Interviewer: An arginine near the target's C-terminus stands out, with its long, charged side chain at one end of the binding site. The target is a thioredoxin-like fold domain-containing protein from Sulfuriferula, possibly just one domain of it, and the binder is a nanobody.

The target sequence is: MKLTALFLMGILAWTGLSPARAATPNVPYSTNLKADAELAKSRGVPIMIMFGAPHCPYCERLLNEFLLPMRRNPEYAKKVLMRRVEVGSTQSLIDFDGKRTTQGDFARLHRIGLSPTIVVFDYRGNTVADPLVGLGPVDYYGGYLDAAIDAGLSKVASSKLAQRLN

The starting nanobody is: EVQLQESGGGLVQAGGSLRLSCAASGSDFGLGIAGWYRQAPGKQREVVAVIIFAGVAAYVDSVKGRFTISRDNAKNTVYLQMNSLKPEDTAVYYCNVDLSLDDPYEEWGKGTLVTVSS

Here is the predicted structure of the unmutated complex.
């Protein structure tokens, strides 16, 4: 009798479940913001920096719930260059002007007082909007990130036009 | 090597519309910043609009609200929709792309002539 074929069809339907996404590469720490800016300029994108700290649950939440999903999405790959800077770290960093500093001193220069904080820069090293301080209401936070990225994209396009006028 | 091919120019009356196309080729090309430029008789070539890879644009004041630059990254093609054309828009129109951080590609296409009559 031919009843065994129907059970195999049921098993194959079960294997169609999408697995959980494998771990993506983390958002890199910057070591050279001048080089990051040159890359951002060549791509025509702003630079988004997450200022974070060690042992920071809200920093991990911002990364896992917002930045890593955005990093996996090809639409964001063409819109923004993402980097991290660690508040209070003595690790070396070349700043936007090509000067040697530390990640902690760079964060202090930008008055980073709460982790996480998102700052979006144009490729000239100028901020494009007010910082996103802390992890805001999660239902709206994706929109705040998008608005900051869009402000950066508009500034990059305008700066490029101005460069061509001269 | 990049090859640039402009098309869509022609003769149009003031108030009319034209759509320019620019096909650009080169394997390293598709991530760049693109722009439209124009050269009126006896003048230097000047920028009209730029568009970054993400599709965000900026325009010179004289065309803002009348011209729209757009791009199709899959086709390596850039467009310029020109509406409400004026006699002052008469020029040869060129496209170009940035291959370096600061400069358009050094070789220009032949351009496409736009003539706007009164």
């Amino acid at each position: 009798m031919k009843l065994t074929a129907l059970f195999l069809m049921g098993i194959l339907a079960w294997t169609g479940l999408s697995p959980a996404r494998a771990a993506t590469p983390n958002v890199p720490y910057s070591t050279n913001l001048k080089a990051d800016a040159e890359l951002a300029k060549s791509r025509g994108v702003p630079i988004m920096i997450m200022f974070g700290a060690p042992h920071c649950p809200y920093c991990e939440r911002l990364l896992n719930e917002f930045l890593l999903p955005m990093r996996r999405n090809p639409e964001y790959a063409k819109k923004v260059l993402m980097r991290r800077v660690e508040v209070g770290s003595t690790q070396s960093l070349i700043d936007f002007d090509g000067k040697r500093t530390t990640q902690g001193d760079f964060a202090r220069l930008h008055r980073i007082g709460l982790s996480p904080t998102i700052v979006v820069f144009d490729y000239r090293g100028n901020t494009v909007a007010d910082p996103l301080v802390g992890l805001g209401p999660v239902d709206y936070y994706g929109g705040y990130l998008d608005a900051a990225i869009d402000a950066g994209l508009s500034k990059v396009a305008s700066s490029k036009l101005a460069q061509r006028l001269n | 090597e990049v090859q640039l091919q402009e098309s869509g120019g022609g003769l149009v009356q003031a108030g009319g519309s034209l759509r320019l196309s620019c096909a650009a080729s080169g394997s390293d090309f598709g991530l760049g910043i693109a722009g439209w430029y124009r050269q009126a008789p006896g003048k230097q070539r000047e920028v009209v609009a730029v568009i970054i890879f993400a599709g965000v644009a900026a325009y010179v004041d004289s065309v803002k609200g009348r011209f729209t630059i757009s791009r199709d990254n899959a086709k390596n093609t850039v467009y310029l929709q020109m509406n409400s054309l004026k006699p002052e828009d008469t020029a040869v129109y060129y496209c170009n792309v940035d291959l370096s951080l600061d400069d358009p590609y050094e070789e220009w296409g032949k351009g496409t002539l736009v003539t706007v009559s009164s």

How do they meet?

Designer: Numbering sequentially along each chain, that arginine is target R164, on a helix that also presents L153, A157, K160 and L161. The nanobody's CDR2 and framework cover the nonpolar residues, while CDR3 reaches K160, R164 and, on another helix, K41. All structures here are predictions, and each change in binding is a model's assessment of the interface, not a measurement. Every trial is compared with the parent, the best design so far.

Interviewer: What does the first substitution, L101->V in CDR3, do?

Designer: Predicted binding is reduced. The leucine rests against target K41 and makes a backbone hydrogen bond to K160. Valine touches E38 and S42 instead, and binder D102 loses its salt bridge to K41, suggesting that the loop shifts.

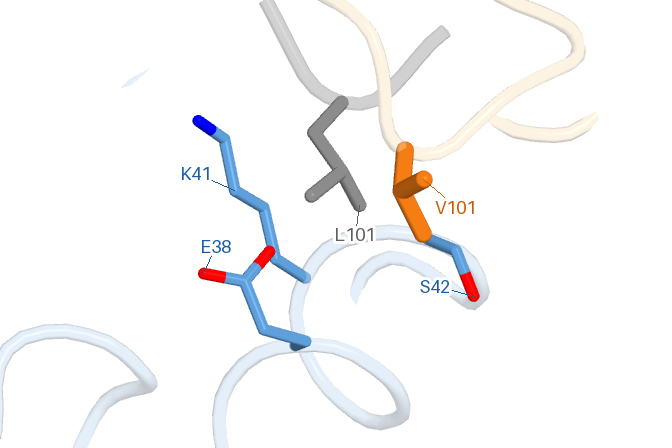
L101->V with target E38, K41 and S42; in close-ups, the old side chain is gray, the new one orange and target residues blue. The close-ups each come from a single predicted structure, whose polar contacts are dashed; the discussion ignores those that don't recur across predictions.

Interviewer: And V50->P/L101->V/P104->L, spanning CDR2 and CDR3?

Designer: It ranks far lower. In the parent, V50 contacts target L161 and P104 contacts R164, but the variant cannot be placed reliably. Proline may disturb the strand at 50, though the three effects cannot be separated.

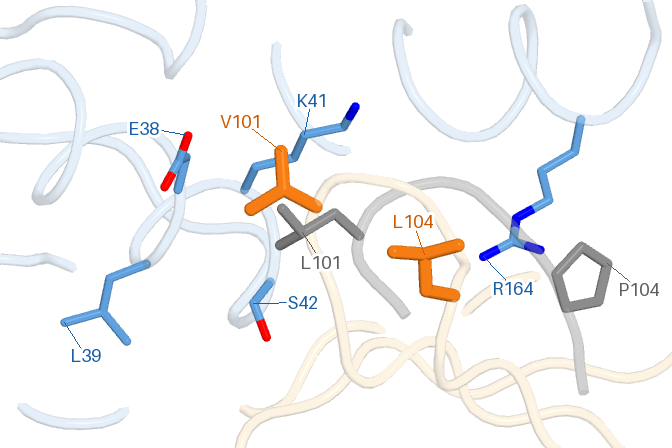
L101->V/P104->L with target E38, L39, K41, S42 and R164.

Interviewer: What about I33->L in CDR1?

Designer: Predicted binding is improved, and this becomes the parent. Isoleucine touches target K160, whereas leucine also reaches R164, plausibly lying against the hydrocarbon stems of both. The salt bridge to K160 passes from binder D98 to D102.

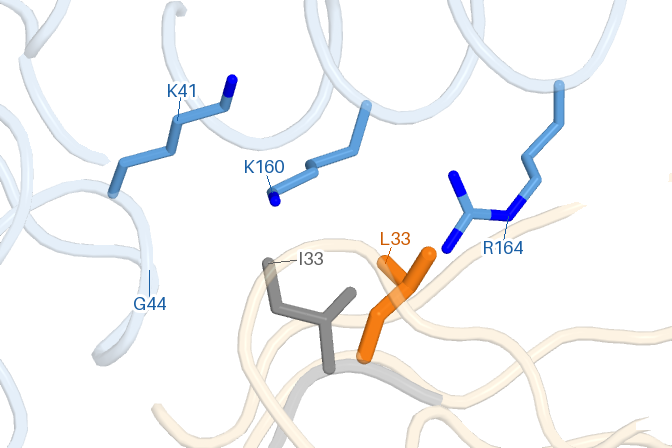
I33->L with target K41, G44, K160 and R164.

Interviewer: How does F53->L in CDR2 fare?

Designer: It ranks higher and is carried forward. Both side chains lean on target K78, so an aromatic ring seems unnecessary there. The contacts alone don't explain the gain.

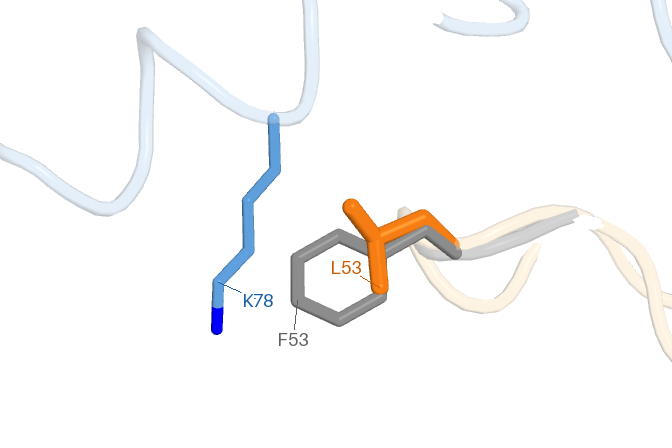
F53->L with target K78.

Interviewer: And next door, I52->T?

Designer: Predicted binding is sharply reduced. The isoleucine sits against target L153, V156 and A157, and with threonine the binder's position becomes uncertain. A smaller side chain bearing a hydroxyl probably suits that hydrophobic patch poorly.

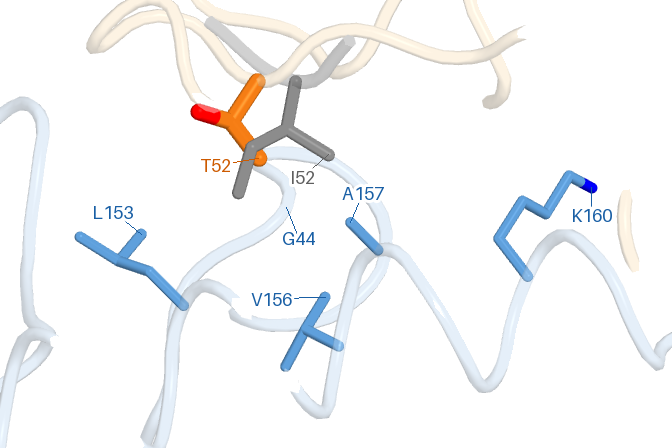
I52->T with target G44, L153, V156, A157 and K160.

Interviewer: What follows from D102->R in CDR3?

Designer: Predicted binding is essentially unchanged, so the parent stays. The salt bridge to target K160 goes, the arginine only grazes R164, and binder L101 gains contact with S42. Since even reversing the charge is tolerated, that bridge appears dispensable.

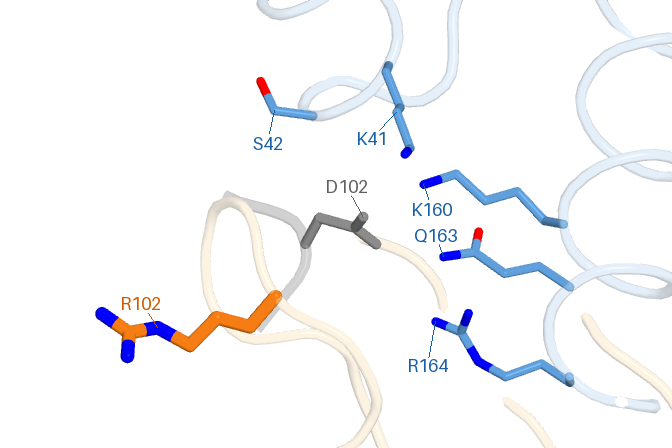
D102->R with target K41, S42, K160, Q163 and R164.

Interviewer: What of V50->L/L53->S/D102->S?

Designer: That combination ranks much lower. Leucine at 50 contacts target K160 as well as L161, but S53 merely brushes R43 and K78, S102 has no lasting partner, and binder I52 loses V156. Disturbed CDR2 packing is a plausible cause, though no substitution is isolated.

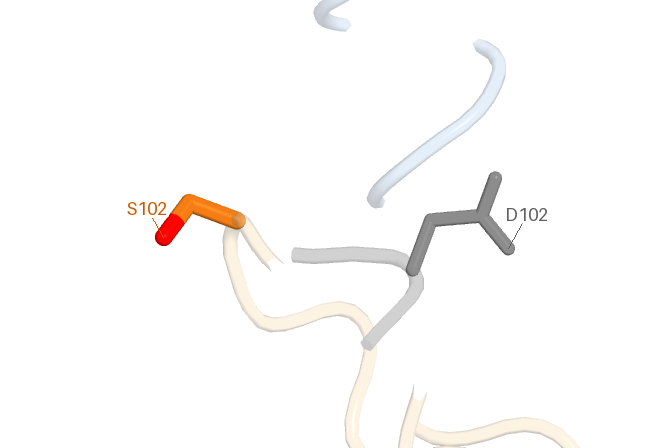
D102->S, with the old binder laid onto the new pose and no target residue near enough to draw.

Interviewer: And V50->W alone?

Designer: Predicted binding is greatly reduced. Valine fits against target L161, while tryptophan leaves no dependable binding arrangement. The likely reading is that the large ring has no room against the helix.

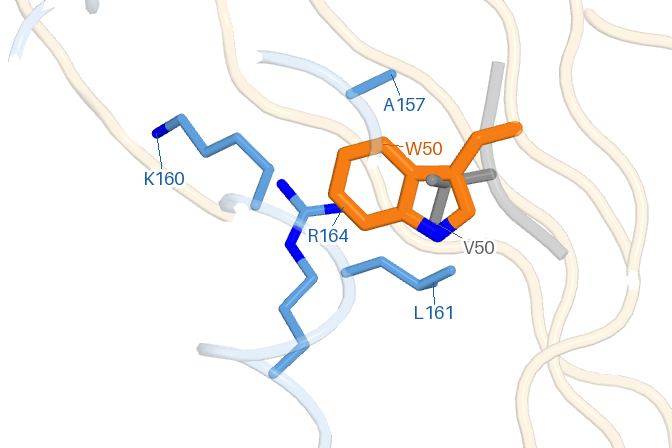
V50->W with target A157, K160, L161 and R164.

Interviewer: How about L33->W/A54->M/L101->Q, one in each CDR?

Designer: This ranks far lower. In the parent, L33 meets target K160, A54 meets L153, and L101 skims S42. The variant's placement is too uncertain to read new contacts. Extra bulk at 33 or 54 could crowd the helix, but neither can be singled out.

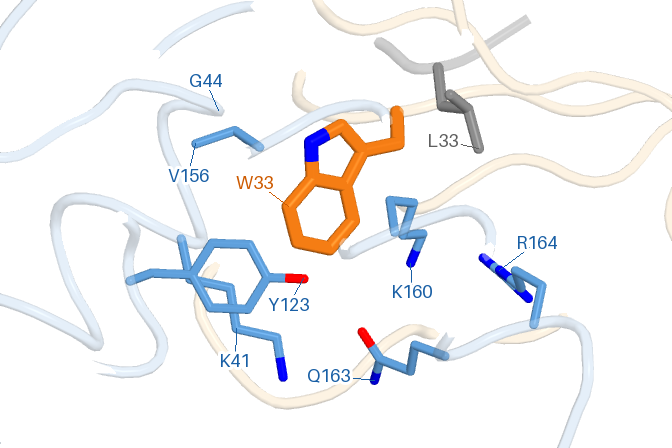
L33->W with target K41, G44, Y123, V156, K160, Q163 and R164.

Interviewer: What happens with L99->D in CDR3?

Designer: It ranks higher and becomes the parent. Neither residue holds a persistent contact with the target, so contacts offer no explanation. Added negative charge might complement this lysine- and arginine-rich site from a distance.

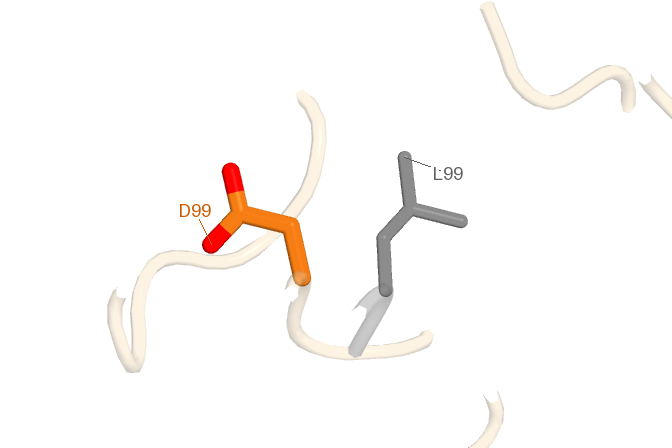
L99->D, with no target residue near enough to draw.

Interviewer: And G32->N/D98->E/L101->G, across CDR1 and CDR3?

Designer: Predicted binding is improved, and all three are kept. N32 hydrogen-bonds to the backbone of target S42, where glycine had no stable contact. E98 preserves the salt bridge to R164, and binder L33 regains a contact with R164 that had lapsed. Position 101 is by now away from the target with either residue. The new hydrogen bond may help, but the gain belongs to the set.

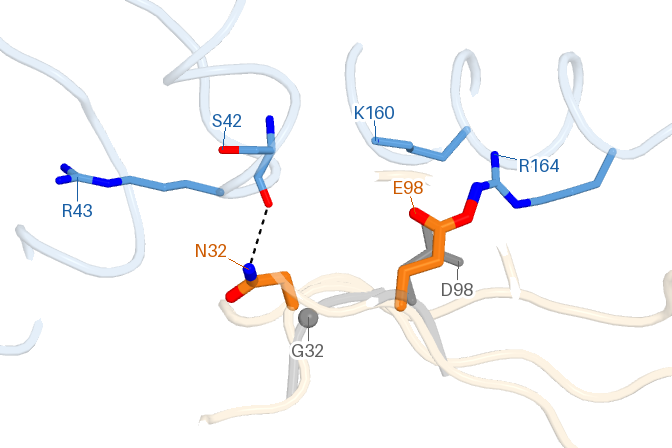
G32->N/D98->E with target S42, R43, K160 and R164.

Interviewer: What does Y105->F in CDR3 do?

Designer: It ranks about level, and the tyrosine stays. Neither ring engages the target consistently, so the hydroxyl seems to matter little.

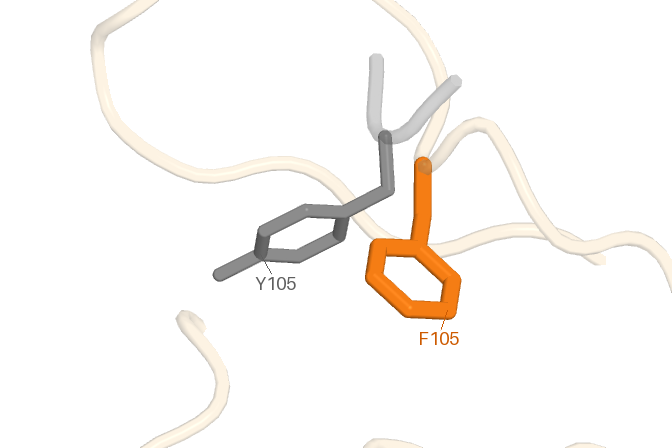
Y105->F, with no target residue near enough to draw.

Interviewer: And L33->D?

Designer: Predicted binding is strongly reduced. Aspartate still touches target K160 and even forms a salt bridge with it, but lacks leucine's contact with R164. This position apparently needs nonpolar contact with the lysine's stem more than pairing with its charged tip.

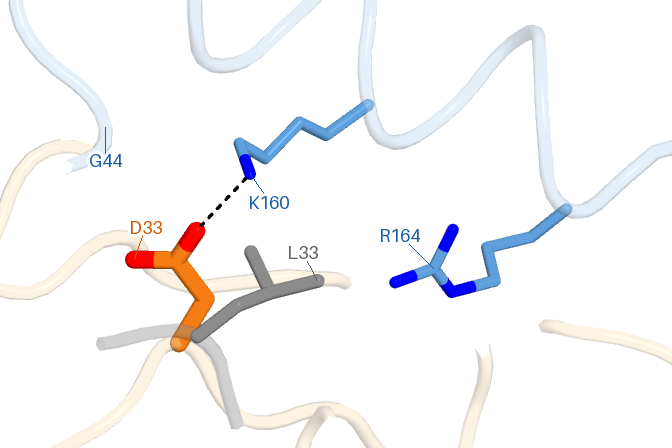
L33->D with target G44, K160 and R164.

Interviewer: How does N32->F compare?

Designer: It ranks well below the parent. Phenylalanine lies against target R43 but cannot make asparagine's hydrogen bond to the S42 backbone. Binder L33 also loses R164, which instead gains a hydrogen bond from binder Y37 and a salt bridge from E106. Those additions apparently fail to offset the lost bond or the added bulk.

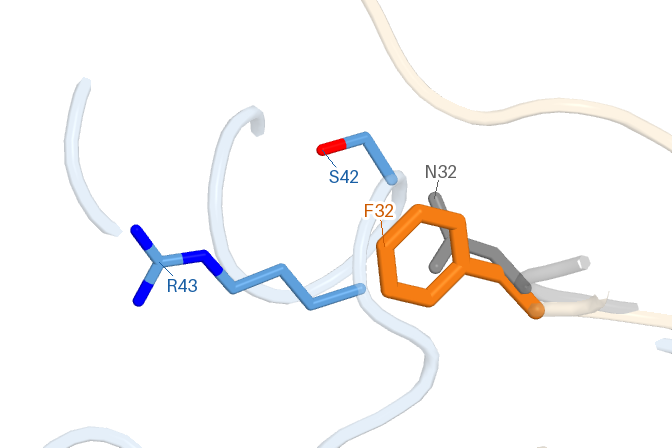
N32->F with target S42 and R43.

Interviewer: What about N32->F/D99->E/S100->V?

Designer: Predicted binding is again much reduced. F32 rests on target R43, with the same rearrangement around R164, and positions 99 and 100 lose their faint contact with S42. N32->F alone already causes a large drop, so this says little about the other two, except that they don't rescue it.

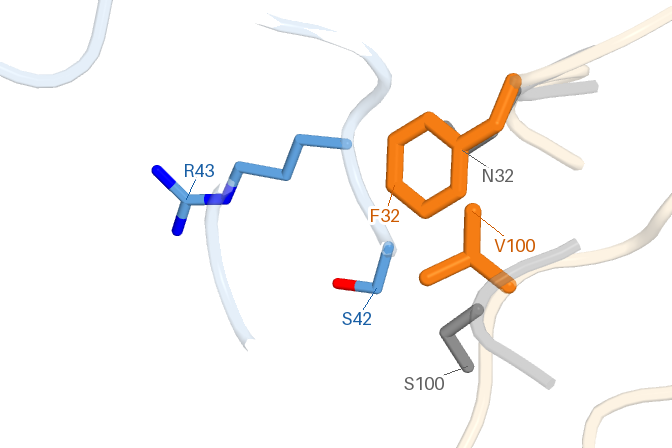
N32->F/S100->V with target S42 and R43.

Interviewer: And A54->W in CDR2?

Designer: The variant ranks far lower. Alanine sits against target L153. Tryptophan instead lies on K78 and K79 and hydrogen-bonds to the K78 backbone, while binder L53 loses K78 and V56 picks up S154. The ring probably pushes CDR2 out of its preferred seat, despite making new contacts.

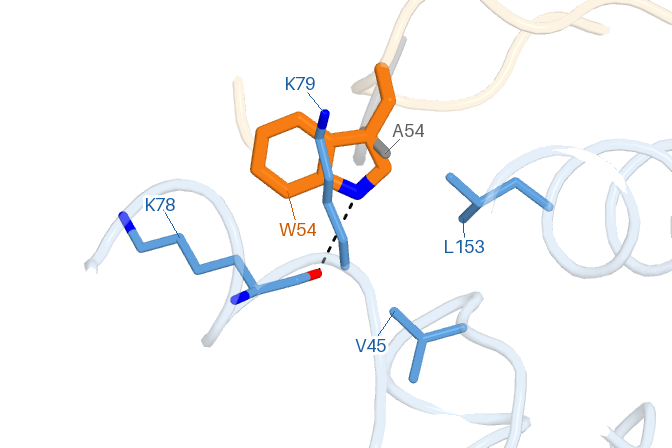
A54->W with target V45, K78, K79 and L153.

Interviewer: What comes of L33->V?

Designer: Predicted binding is about the same, and leucine is retained. Valine keeps target K160 but not R164. Binder Y37 gains a hydrogen bond to R164, and D102 a backbone hydrogen bond to Q163, which may compensate. Because valine is tolerated without touching R164, aspartate's drop more likely reflects its charge than that missing contact.

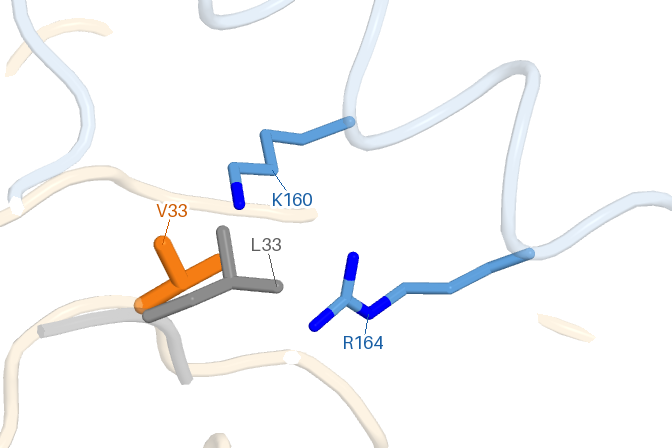
L33->V with target K160 and R164.

Interviewer: Which design is best overall?

Designer: The one carrying G32->N/I33->L/F53->L/D98->E/L99->D/L101->G. It ranks far higher than the start, and its interface is predicted with confidence.

Its sequence is: EVQLQESGGGLVQAGGSLRLSCAASGSDFGLNLAGWYRQAPGKQREVVAVIILAGVAAYVDSVKGRFTISRDNAKNTVYLQMNSLKPEDTAVYYCNVEDSGDDPYEEWGKGTLVTVSS

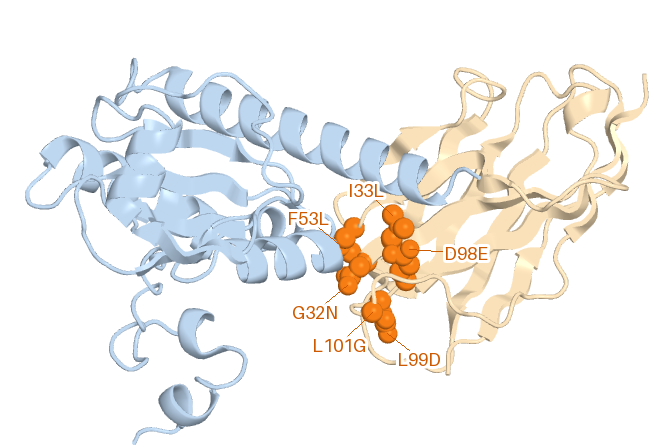
The whole final complex, with the target pale blue, the binder pale orange and side chains that differ from the start as orange spheres.

Interviewer: So what does this target want from a binder?

Designer: The predictions favor close, nonpolar coverage of its C-terminal helix. Binder V47, V50, A58 and V60 gather around target L161, while I52, A54 and V56 cover L153, with I52 also on A157. Of these, only 50, 52 and 54 are varied, and they favor the original valine, isoleucine and alanine. Position 33 suits a modest aliphatic side chain, leucine or valine, against target K160, and position 53 prefers leucine to phenylalanine against K78.

Around that core, the favored design has an asparagine at 32 bonding to the target's S42 backbone and an acidic residue at 98 pairing with R164. Aspartate at 99 is preferred to leucine, while 102 and 105 tolerate the single substitutions tried. The predictions argue against large aromatic rings at 32, 50 and 54, a polar threonine at 52 and an acid at 33, even where such a change adds a hydrogen bond or salt bridge.